# Side-chain changes in a nanobody modelled against a DUF982 protein

The starting design is a 125-residue nanobody, set against a DUF982 domain-containing protein from Phyllobacteriaceae. All structures and outcomes described here are computed, and none has been measured. Numbering runs sequentially along each chain and follows no antibody scheme.

Target sequence: MNDRMFDSPVFVKSGDSLIQEIACLEDALEFLYAWPKNRRGTIFETALRACQRAFDGGYPLTAARDAFSGFARSVKILEDVSMPLPWMTGKGGRGGGLTV

Starting design: QVQLVESGGGSVQAGGSLRLSCAASGRDADQYSFAWFRQAPGKERENVAVITTLGLKTYYAESVKGRFTISRDNAKNTVYLQMNSLKPEDTAVYYCAAQKMISPLYYFSEENAYWGQGTQVTVSS

The predicted pose of the binder on its target:
């Protein structure tokens, strides 16, 4: 189970403004397999093969994660949630929901 | 664009077993995650189990863990719910539902799902 966990999750957009957490190879494979067949290009195929090979034990987990992130970026669904949103840091500045 | 037909419902005594089937057809039926829901008379519909597109992950409601098993046969586009150690409180109409692009495993958006007609399960004391 945890031997297929990414060092850090990849966060992706999911349709109606939802953010999906892709935390492991299983999550990545499930996401890729569900991706529309008519929208699968070369970058998609590279990510799928990298994740499949890593799942079978013949490819580095970090390389599979990087390939998946590259796919997510190429189709413009990659989210960077590692940084606080500007309005959440309003203690030291002027955020949207916080007045000074 | 996917149609779902449930089968396998019926009446059984407490402690018995039933196996429900959900045959999926339509464009890209192999790209869906599936869930079983149930609705007892006078109660709200509740999620019972979820299986992901490849079947690599499953989720179960606490009330059925250890008794129910969801599975799928991707070659037949069919989803199963094996129900063991049935109790009278399992009596409900069971619905199969399908949705694309579900991750994390336990999330299932009812608003964006396709639904079957339901199959009655009755568990007598």
């Amino acid at each position: 189970m945890n031997d297929r966990m990414f060092d850090s999750p990849v966060f992706v957009k999911s349709g109606d403004s939802l953010i999906q957490e892709i935390a492991c190879l299983e999550d990545a494979l499930e996401f890729l397999y569900a991706w529309p067949k008519n929208r699968r290009g070369t970058i998609f195929e590279t990510a799928l093969r990298a994740c499949q090979r890593a799942f079978d034990g013949g490819y580095p987990l970090t390389a599979a994660r990087d390939a998946f992130s590259g796919f997510a970026r190429s189709v413009k669904i990659l989210e960077d949630v590692s940084m606080p949103l500007p309005w959440m840091t309003g203690k030291g500045g002027r955020g949207g929901g916080l007045t000074v | 664009q996917v149609q779902l037909v449930e089968s396998g419902g019926g009446s059984v005594q407490a402690g018995g077993s039933l196996r429900l089937s959900c045959a999926a057809s339509g464009r890209d039926a192999d790209q869906y995650s599936f869930a079983w829901f149930r609705q007892a008379p006078g109660k709200e519909r509740e999620n019972v189990a979820v299986i992901t597109t490849l079947g690599l992950k499953t989720y179960y409601a606490e009330s059925v863990k250890g008794r129910f098993t969801i599975s799928r046969d991707n070659a037949k586009n069919t989803v199963y719910l094996q129900m063991n150690s049935l109790k009278p409180e399992d009596t409900a109409v069971y619905y199969c539902a399908a949705q694309k692009m579900i991750s994390p495993l336990y999330y299932f958006s009812e608003e964006n799902a396709y639904w079957g007609q339901g199959t009655q399960v009755t568990v007598s004391s």

The binder's CDR2 lies along a target helix, where Thr52 and the backbone of residues 53 to 56 hydrogen-bond to target Glu30. Binder Asp30 and Lys57 form salt bridges with target Lys37 and Asp27, respectively. CDR3 reaches target Asp16, Leu18 and Trp35. Each variant is made from, and compared with, the running best.

## Q31Y

Binder Gln31, in CDR1, hydrogen-bonds to the backbone of target Tyr33, Ala34 and Trp35 and rests against Lys37. Due to Q31Y, the predicted interaction is severely undermined, and the starting design stays. The variant cannot be placed reliably on the target. A rigid ring probably fits poorly at this helix end and cannot reproduce the amide's hydrogen bonds.

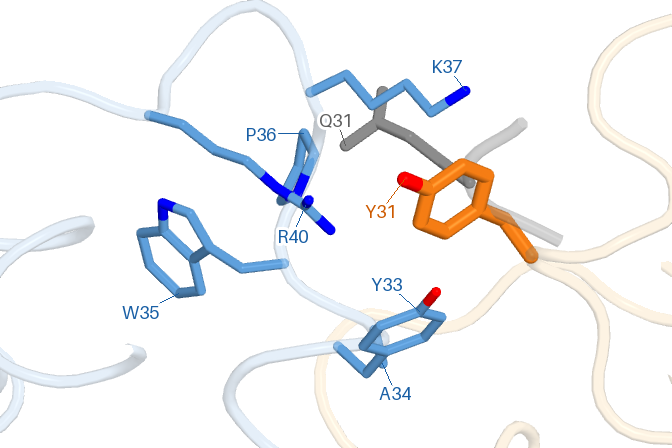
Q31Y beside target Tyr33, Ala34, Trp35 and Lys37, with the old side chain gray, the new one orange and target residues blue. The close-ups each come from a single predicted structure, whose polar contacts are dashed; the text follows the consensus of the predictions, so the two can differ.

## M101R

Binder Met101, in CDR3, lies against target Trp35. The model predicts that M101R weakens the interface, so it is dropped. No dependable pose emerges. Arginine may bring a charge into a spot better suited to a neutral side chain.

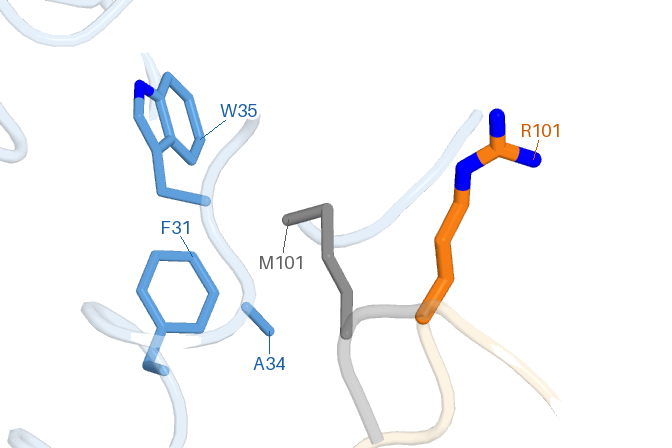
M101R with target Phe31, Ala34 and Trp35.

## L54I+S103V

Binder Leu54, in CDR2, covers target Leu29, Glu30 and Tyr33, while Ser103, in CDR3, grazes Gln20. With L54I+S103V, the binder is expected to grip better, and this becomes the running best. Ile54 keeps leucine's contacts, Val103 brushes target Ser14 and Gln20, and binder Tyr107 leaves target Leu18. These contacts do not explain the gain, and neither change can be credited alone.

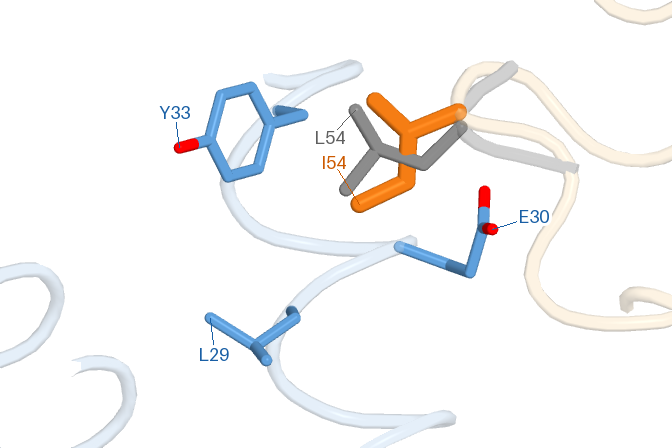
L54I with target Leu29, Glu30 and Tyr33, the old binder overlaid on the new pose.

## I54R+L56T+V103H+Y107F

Binder Ile54 and Leu56 together cover target Glu26, Leu29, Glu30 and Tyr33. Val103 skims target Ser14 and Gln20, and Tyr107 now meets Gly95. Due to these four changes, the modelled interaction is badly undermined, and none is kept. The pose becomes uncertain. Losing both hydrophobic CDR2 side chains is a plausible cause, though the CDR3 changes may contribute.

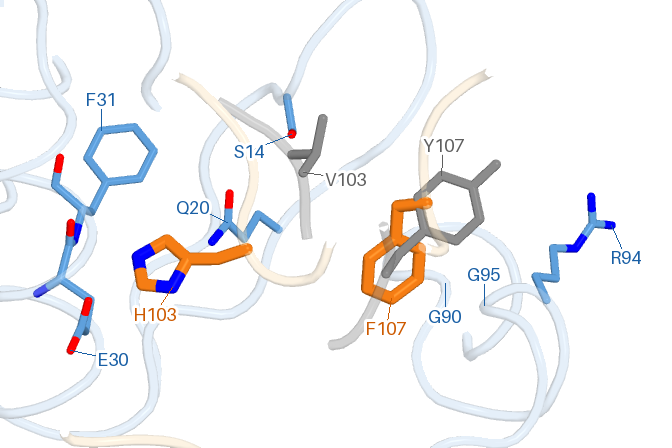
Y107F and V103H overlaid on the earlier pose, with target Ser14, Gln20, Arg94 and Gly95.

## V50Q+L56G+Y59E+Y106K

Binder Leu56 sits on the target helix. Val50, Tyr59 and Tyr106 touch the target's glycine-rich tail, at Leu98, residues 98 to 100 and Gly90, respectively. The model predicts a much weaker interface, and the set is discarded. It finds no convincing placement. Glycine removes the leucine's packing and may loosen CDR2, but three tail contacts are altered at the same time.

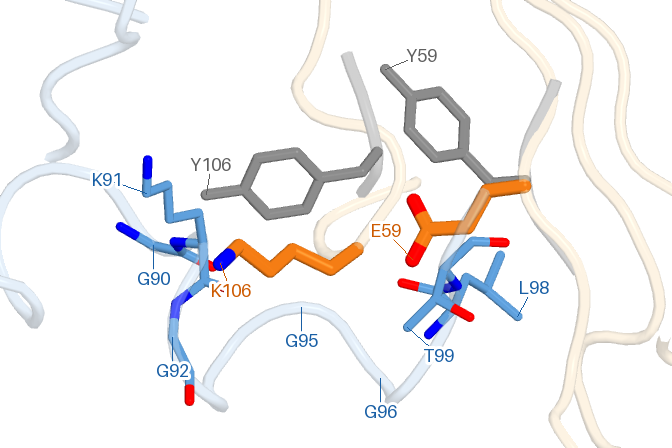
Y106K and Y59E overlaid on the earlier pose, with target Gly90, Lys91, Leu98 and Thr99.

## Y106H

Binder Tyr106, in CDR3, rests on target Gly90. With Y106H, the predicted grip is about the same, and tyrosine stays. His106 only brushes target Gly96, Gly97 and Leu98, and binder Lys65 loses a hydrogen bond to target Thr99. The tail is probably flexible, so these contacts may count for little.

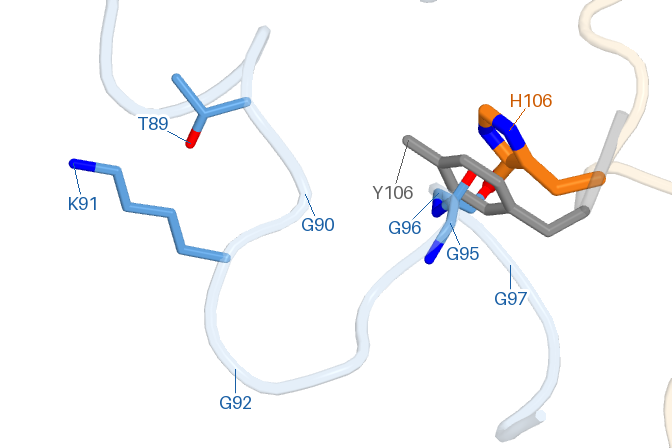
Y106H with target Gly90, Gly96 and Gly97.

## T53V

In the running best, binder Thr53 in CDR2 contributes only a backbone hydrogen bond to target Glu30. Due to T53V, the computed interaction is reinforced, and the change is carried forward. Val53 keeps that bond and packs against target Tyr33. Replacing a hydroxyl with a methyl preserves the branched shape and likely offers the aromatic ring a better nonpolar partner.

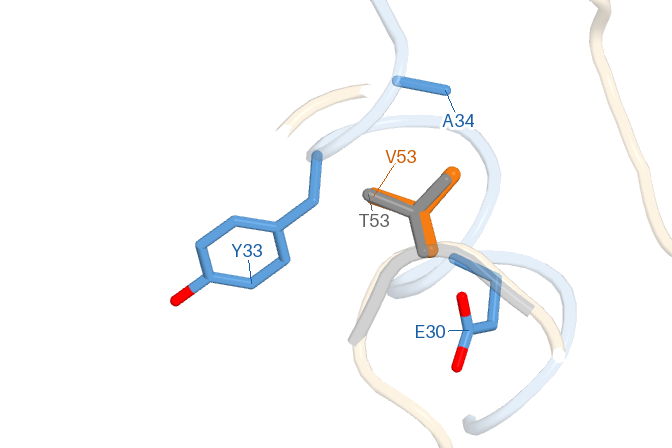
T53V with target Glu30, Tyr33 and Ala34.

## I102L

Binder Ile102, in CDR3, lightly touches target Gln20 and Phe31. The model predicts that I102L leaves the interface about as strong, and it is not adopted. Leu102 lies against target Phe31 and forms a backbone hydrogen bond to Ser14. These extra contacts bring no evident benefit.

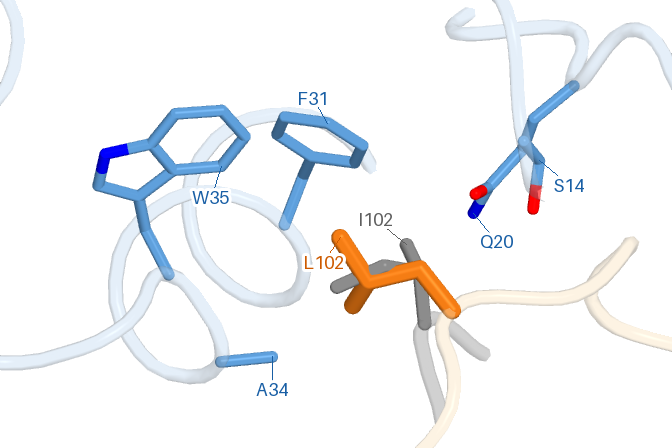
I102L with target Ser14, Gln20 and Phe31.

## Q31T+M101Y

Binder Gln31 hydrogen-bonds to the backbone of target Tyr33 and Trp35 and leans on Lys37, while Met101 by now only grazes Ser14. With Q31T+M101Y, the binder is predicted to grip better, giving a new running best.

The pose shifts. Thr31 packs against target Ala34 and Lys37, Tyr101 against Glu30, and binder Asp28 reaches Lys37. Binder Asn47, Val50 and Tyr59 all release Leu98 in the target's tail. The pair may seat the binder more snugly on the helix. Glutamine's hydrogen bonds are dispensable here, which suggests that bulk was tyrosine's problem at position 31.

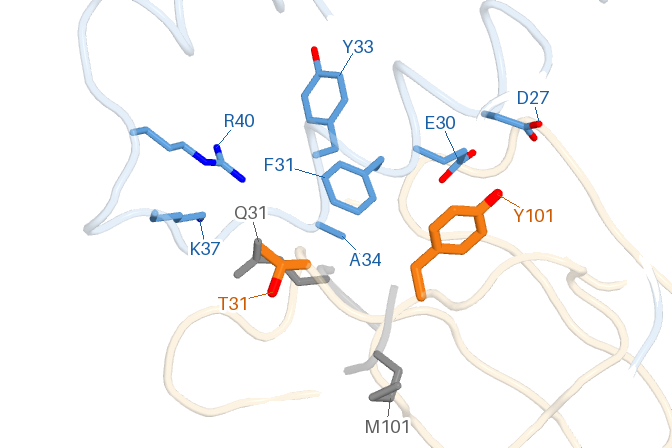
Q31T and M101Y with target Glu30, Ala34 and Lys37.

## T52E+Y101W

Binder Thr52 hydrogen-bonds to target Glu30, and both it and Tyr101 press against that residue. Due to T52E+Y101W, the predicted interaction is strongly undermined, and the pair is rejected. No reliable complex is obtained. Glu52 would replace a hydrogen-bond donor with a negative charge beside another carboxylate, and the larger tryptophan may add crowding.

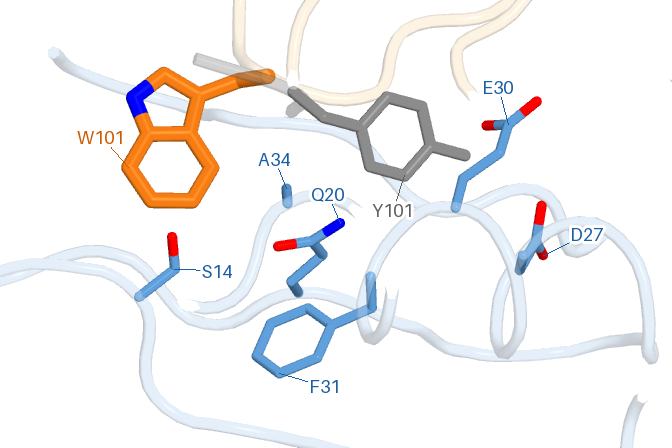
Y101W with target Asp27, Glu30, Phe31 and Ala34.

## T31Y+I54R+P104A+Y106S

Binder Thr31 contacts target Ala34 and Lys37, and Ile54 covers Leu29, Glu30 and Tyr33. In CDR3, Pro104 has no lasting contact, and Tyr106 hydrogen-bonds to the backbone of target Gly96. The model predicts that these changes greatly weaken the interface, so the running best stands. The binder's placement is unresolved. Tyr31 was damaging on its own earlier and is a likely contributor, possibly alongside Arg54.

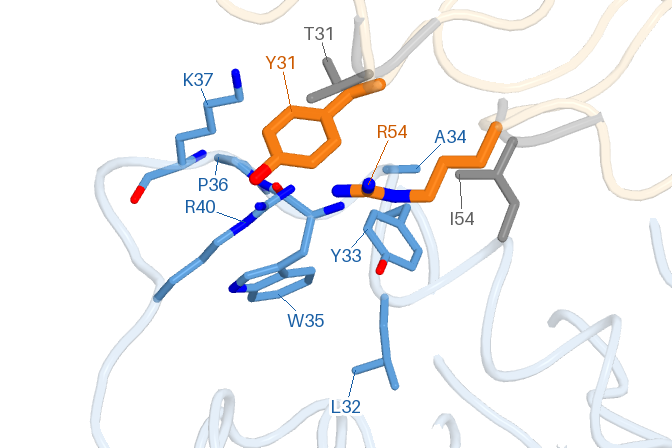
T31Y and I54R overlaid on the earlier pose, with target Tyr33, Ala34 and Lys37.

## F34M+T52S+P104R+Y107T

Binder Thr52 hydrogen-bonds to target Glu30, whereas Phe34 in CDR1 and Pro104 and Tyr107 in CDR3 make no consistent target contact. With these changes, the modelled grip improves, and all four are carried forward.

Arg104 forms a salt bridge with target Asp27, and Ser52 preserves the hydroxyl's bond to Glu30. Met34 and Thr107 stay clear of the target. Binder Asp28 gains a hydrogen bond to the backbone of target Lys37, and the backbone of binder Val103 gains one to target Gln20. The new charge pair on this acidic face is the most obvious explanation, although no variant isolates it.

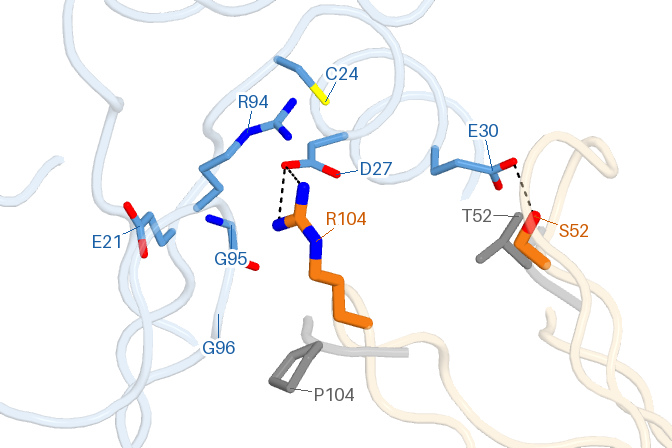
P104R and T52S with target Glu21, Asp27 and Glu30.

## D28G+I54D+K57R+I102T

Binder Asp28 holds target Lys37, Ile54 lies on Glu30 and Tyr33, Lys57 pairs with Asp27, and Ile102 rests on Leu18 and Gln20. Due to this set, the expected interaction is heavily undermined, and nothing is retained. The model settles on no trustworthy pose. Asp54 would put a negative charge next to target Glu30, and Gly28 gives up a side chain at Lys37. The conservative K57R cannot be judged separately.

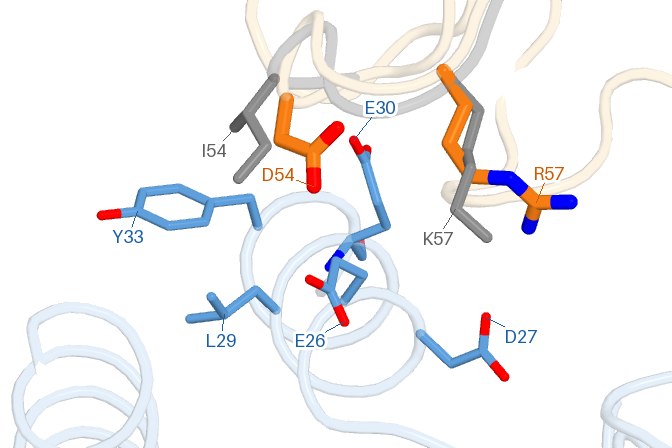
K57R and I54D overlaid on the earlier pose, with target Asp27, Glu30 and Tyr33.

## D28F+I54R+I102W+V103A

Binder Asp28 meets target Lys37, Ile54 meets Glu30 and Tyr33, Ile102 meets Leu18 and Gln20, and Val103 meets Gln20 and Asp27. The model predicts a far weaker interface, and the variant is set aside. Again no firm pose appears. Every charged replacement at position 54 has accompanied a large predicted loss, suggesting a need for nonpolar packing, although each came with other changes.

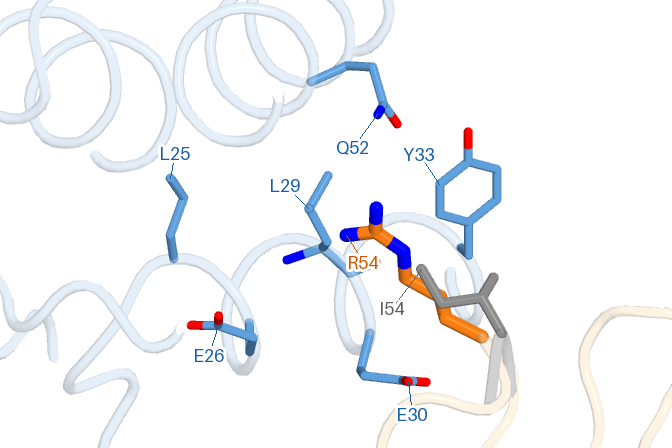
I54R overlaid on the earlier pose, with target Glu26, Leu29, Glu30 and Tyr33.

## T58I+I102S

Binder Thr58, in CDR2, has no persistent target contact, and Ile102 lies on the target strand at Leu18 and Gln20. With T58I+I102S, the computed grip is about the same, and the running best is unchanged. Ile58 also stays off the target, and Ser102 only skims Gln20. The isoleucine's packing on the strand appears to add little.

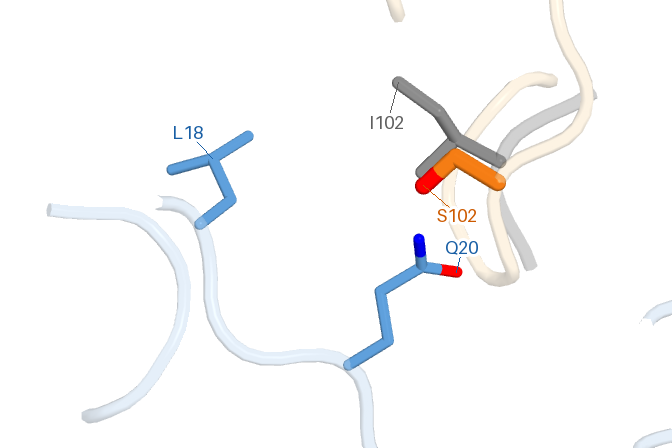
I102S with target Leu18 and Gln20.

## I102S+E111S

Binder Ile102 again starts against target Leu18 and Gln20, while Glu111, in CDR3, makes no steady contact. Under I102S+E111S, the predicted interaction is essentially undisturbed, and neither change is kept. Ser102 grazes target Gln20, and Ser111 remains away from the interface. This similar result with a different partner supports the view that position 102 is tolerant.

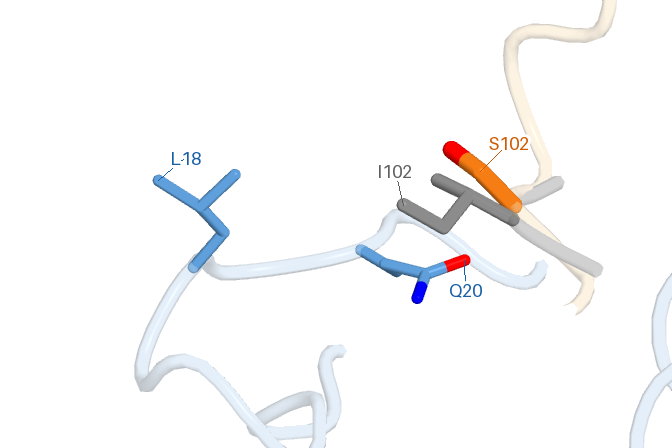
I102S beside target Leu18 and Gln20.

## S52I+L56N

Binder Ser52 hydrogen-bonds to target Glu30, and Leu56 nestles among Glu26, Leu29, Glu30 and Phe55. The model predicts that S52I+L56N sharply weakens the interface, so both are dropped. The variant has no well-defined pose. Isoleucine lacks the hydroxyl that serves Glu30, and asparagine puts a polar amide on a largely nonpolar patch. Either could account for the loss.

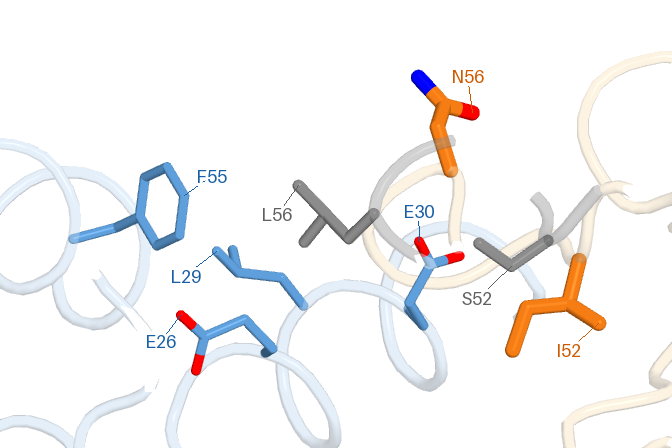
L56N and S52I overlaid on the earlier pose, with target Glu26, Leu29, Glu30 and Phe55.

## The best design and what the target favors

The best design carries Q31T+F34M+T52S+T53V+L54I+M101Y+S103V+P104R+Y107T. It is predicted to bind far better than the starting design, with a confidently modelled interface.

Final sequence: QVQLVESGGGSVQAGGSLRLSCAASGRDADTYSMAWFRQAPGKERENVAVISVIGLKTYYAESVKGRFTISRDNAKNTVYLQMNSLKPEDTAVYYCAAQKYIVRLYTFSEENAYWGQGTQVTVSS

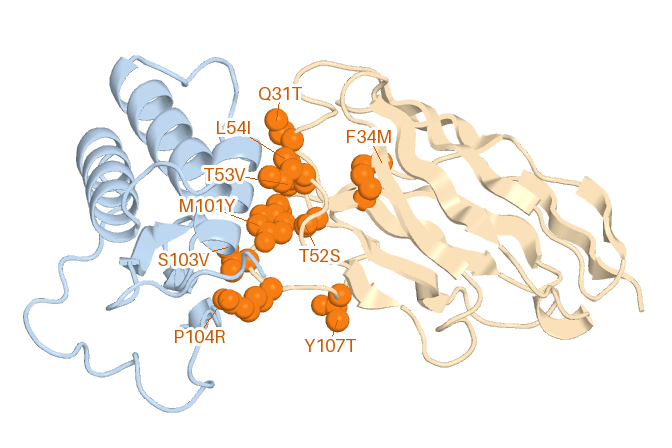
The final complex, with the target pale blue, the binder pale orange and side chains that differ from the start as orange spheres.

The predictions favor a binder centered on target Glu30, held by the backbone of CDR2 residues 53 to 56 and a small hydroxyl side chain, serine or threonine, at position 52. Around it, they favor aliphatic side chains at binder positions 53, 54 and 56, covering target Leu29, Tyr33, Ala34 and Phe55. Compact Thr31 together with Tyr101 also suits this helix.

At the edges, the favored design pairs binder Lys57 and Arg104 with target Asp27, places Asp28 and Asp30 by target Lys37, and sets Val103 against target Gln20. Position 102 accepts isoleucine, leucine or serine, and contacts with the target's tail seem expendable.

The predictions argue against tyrosine at binder position 31 and arginine at 101, each tested alone. On the less direct evidence of combined changes, they also disfavor glutamate or isoleucine at 52, a charge at 54, and glycine or a polar side chain at 56.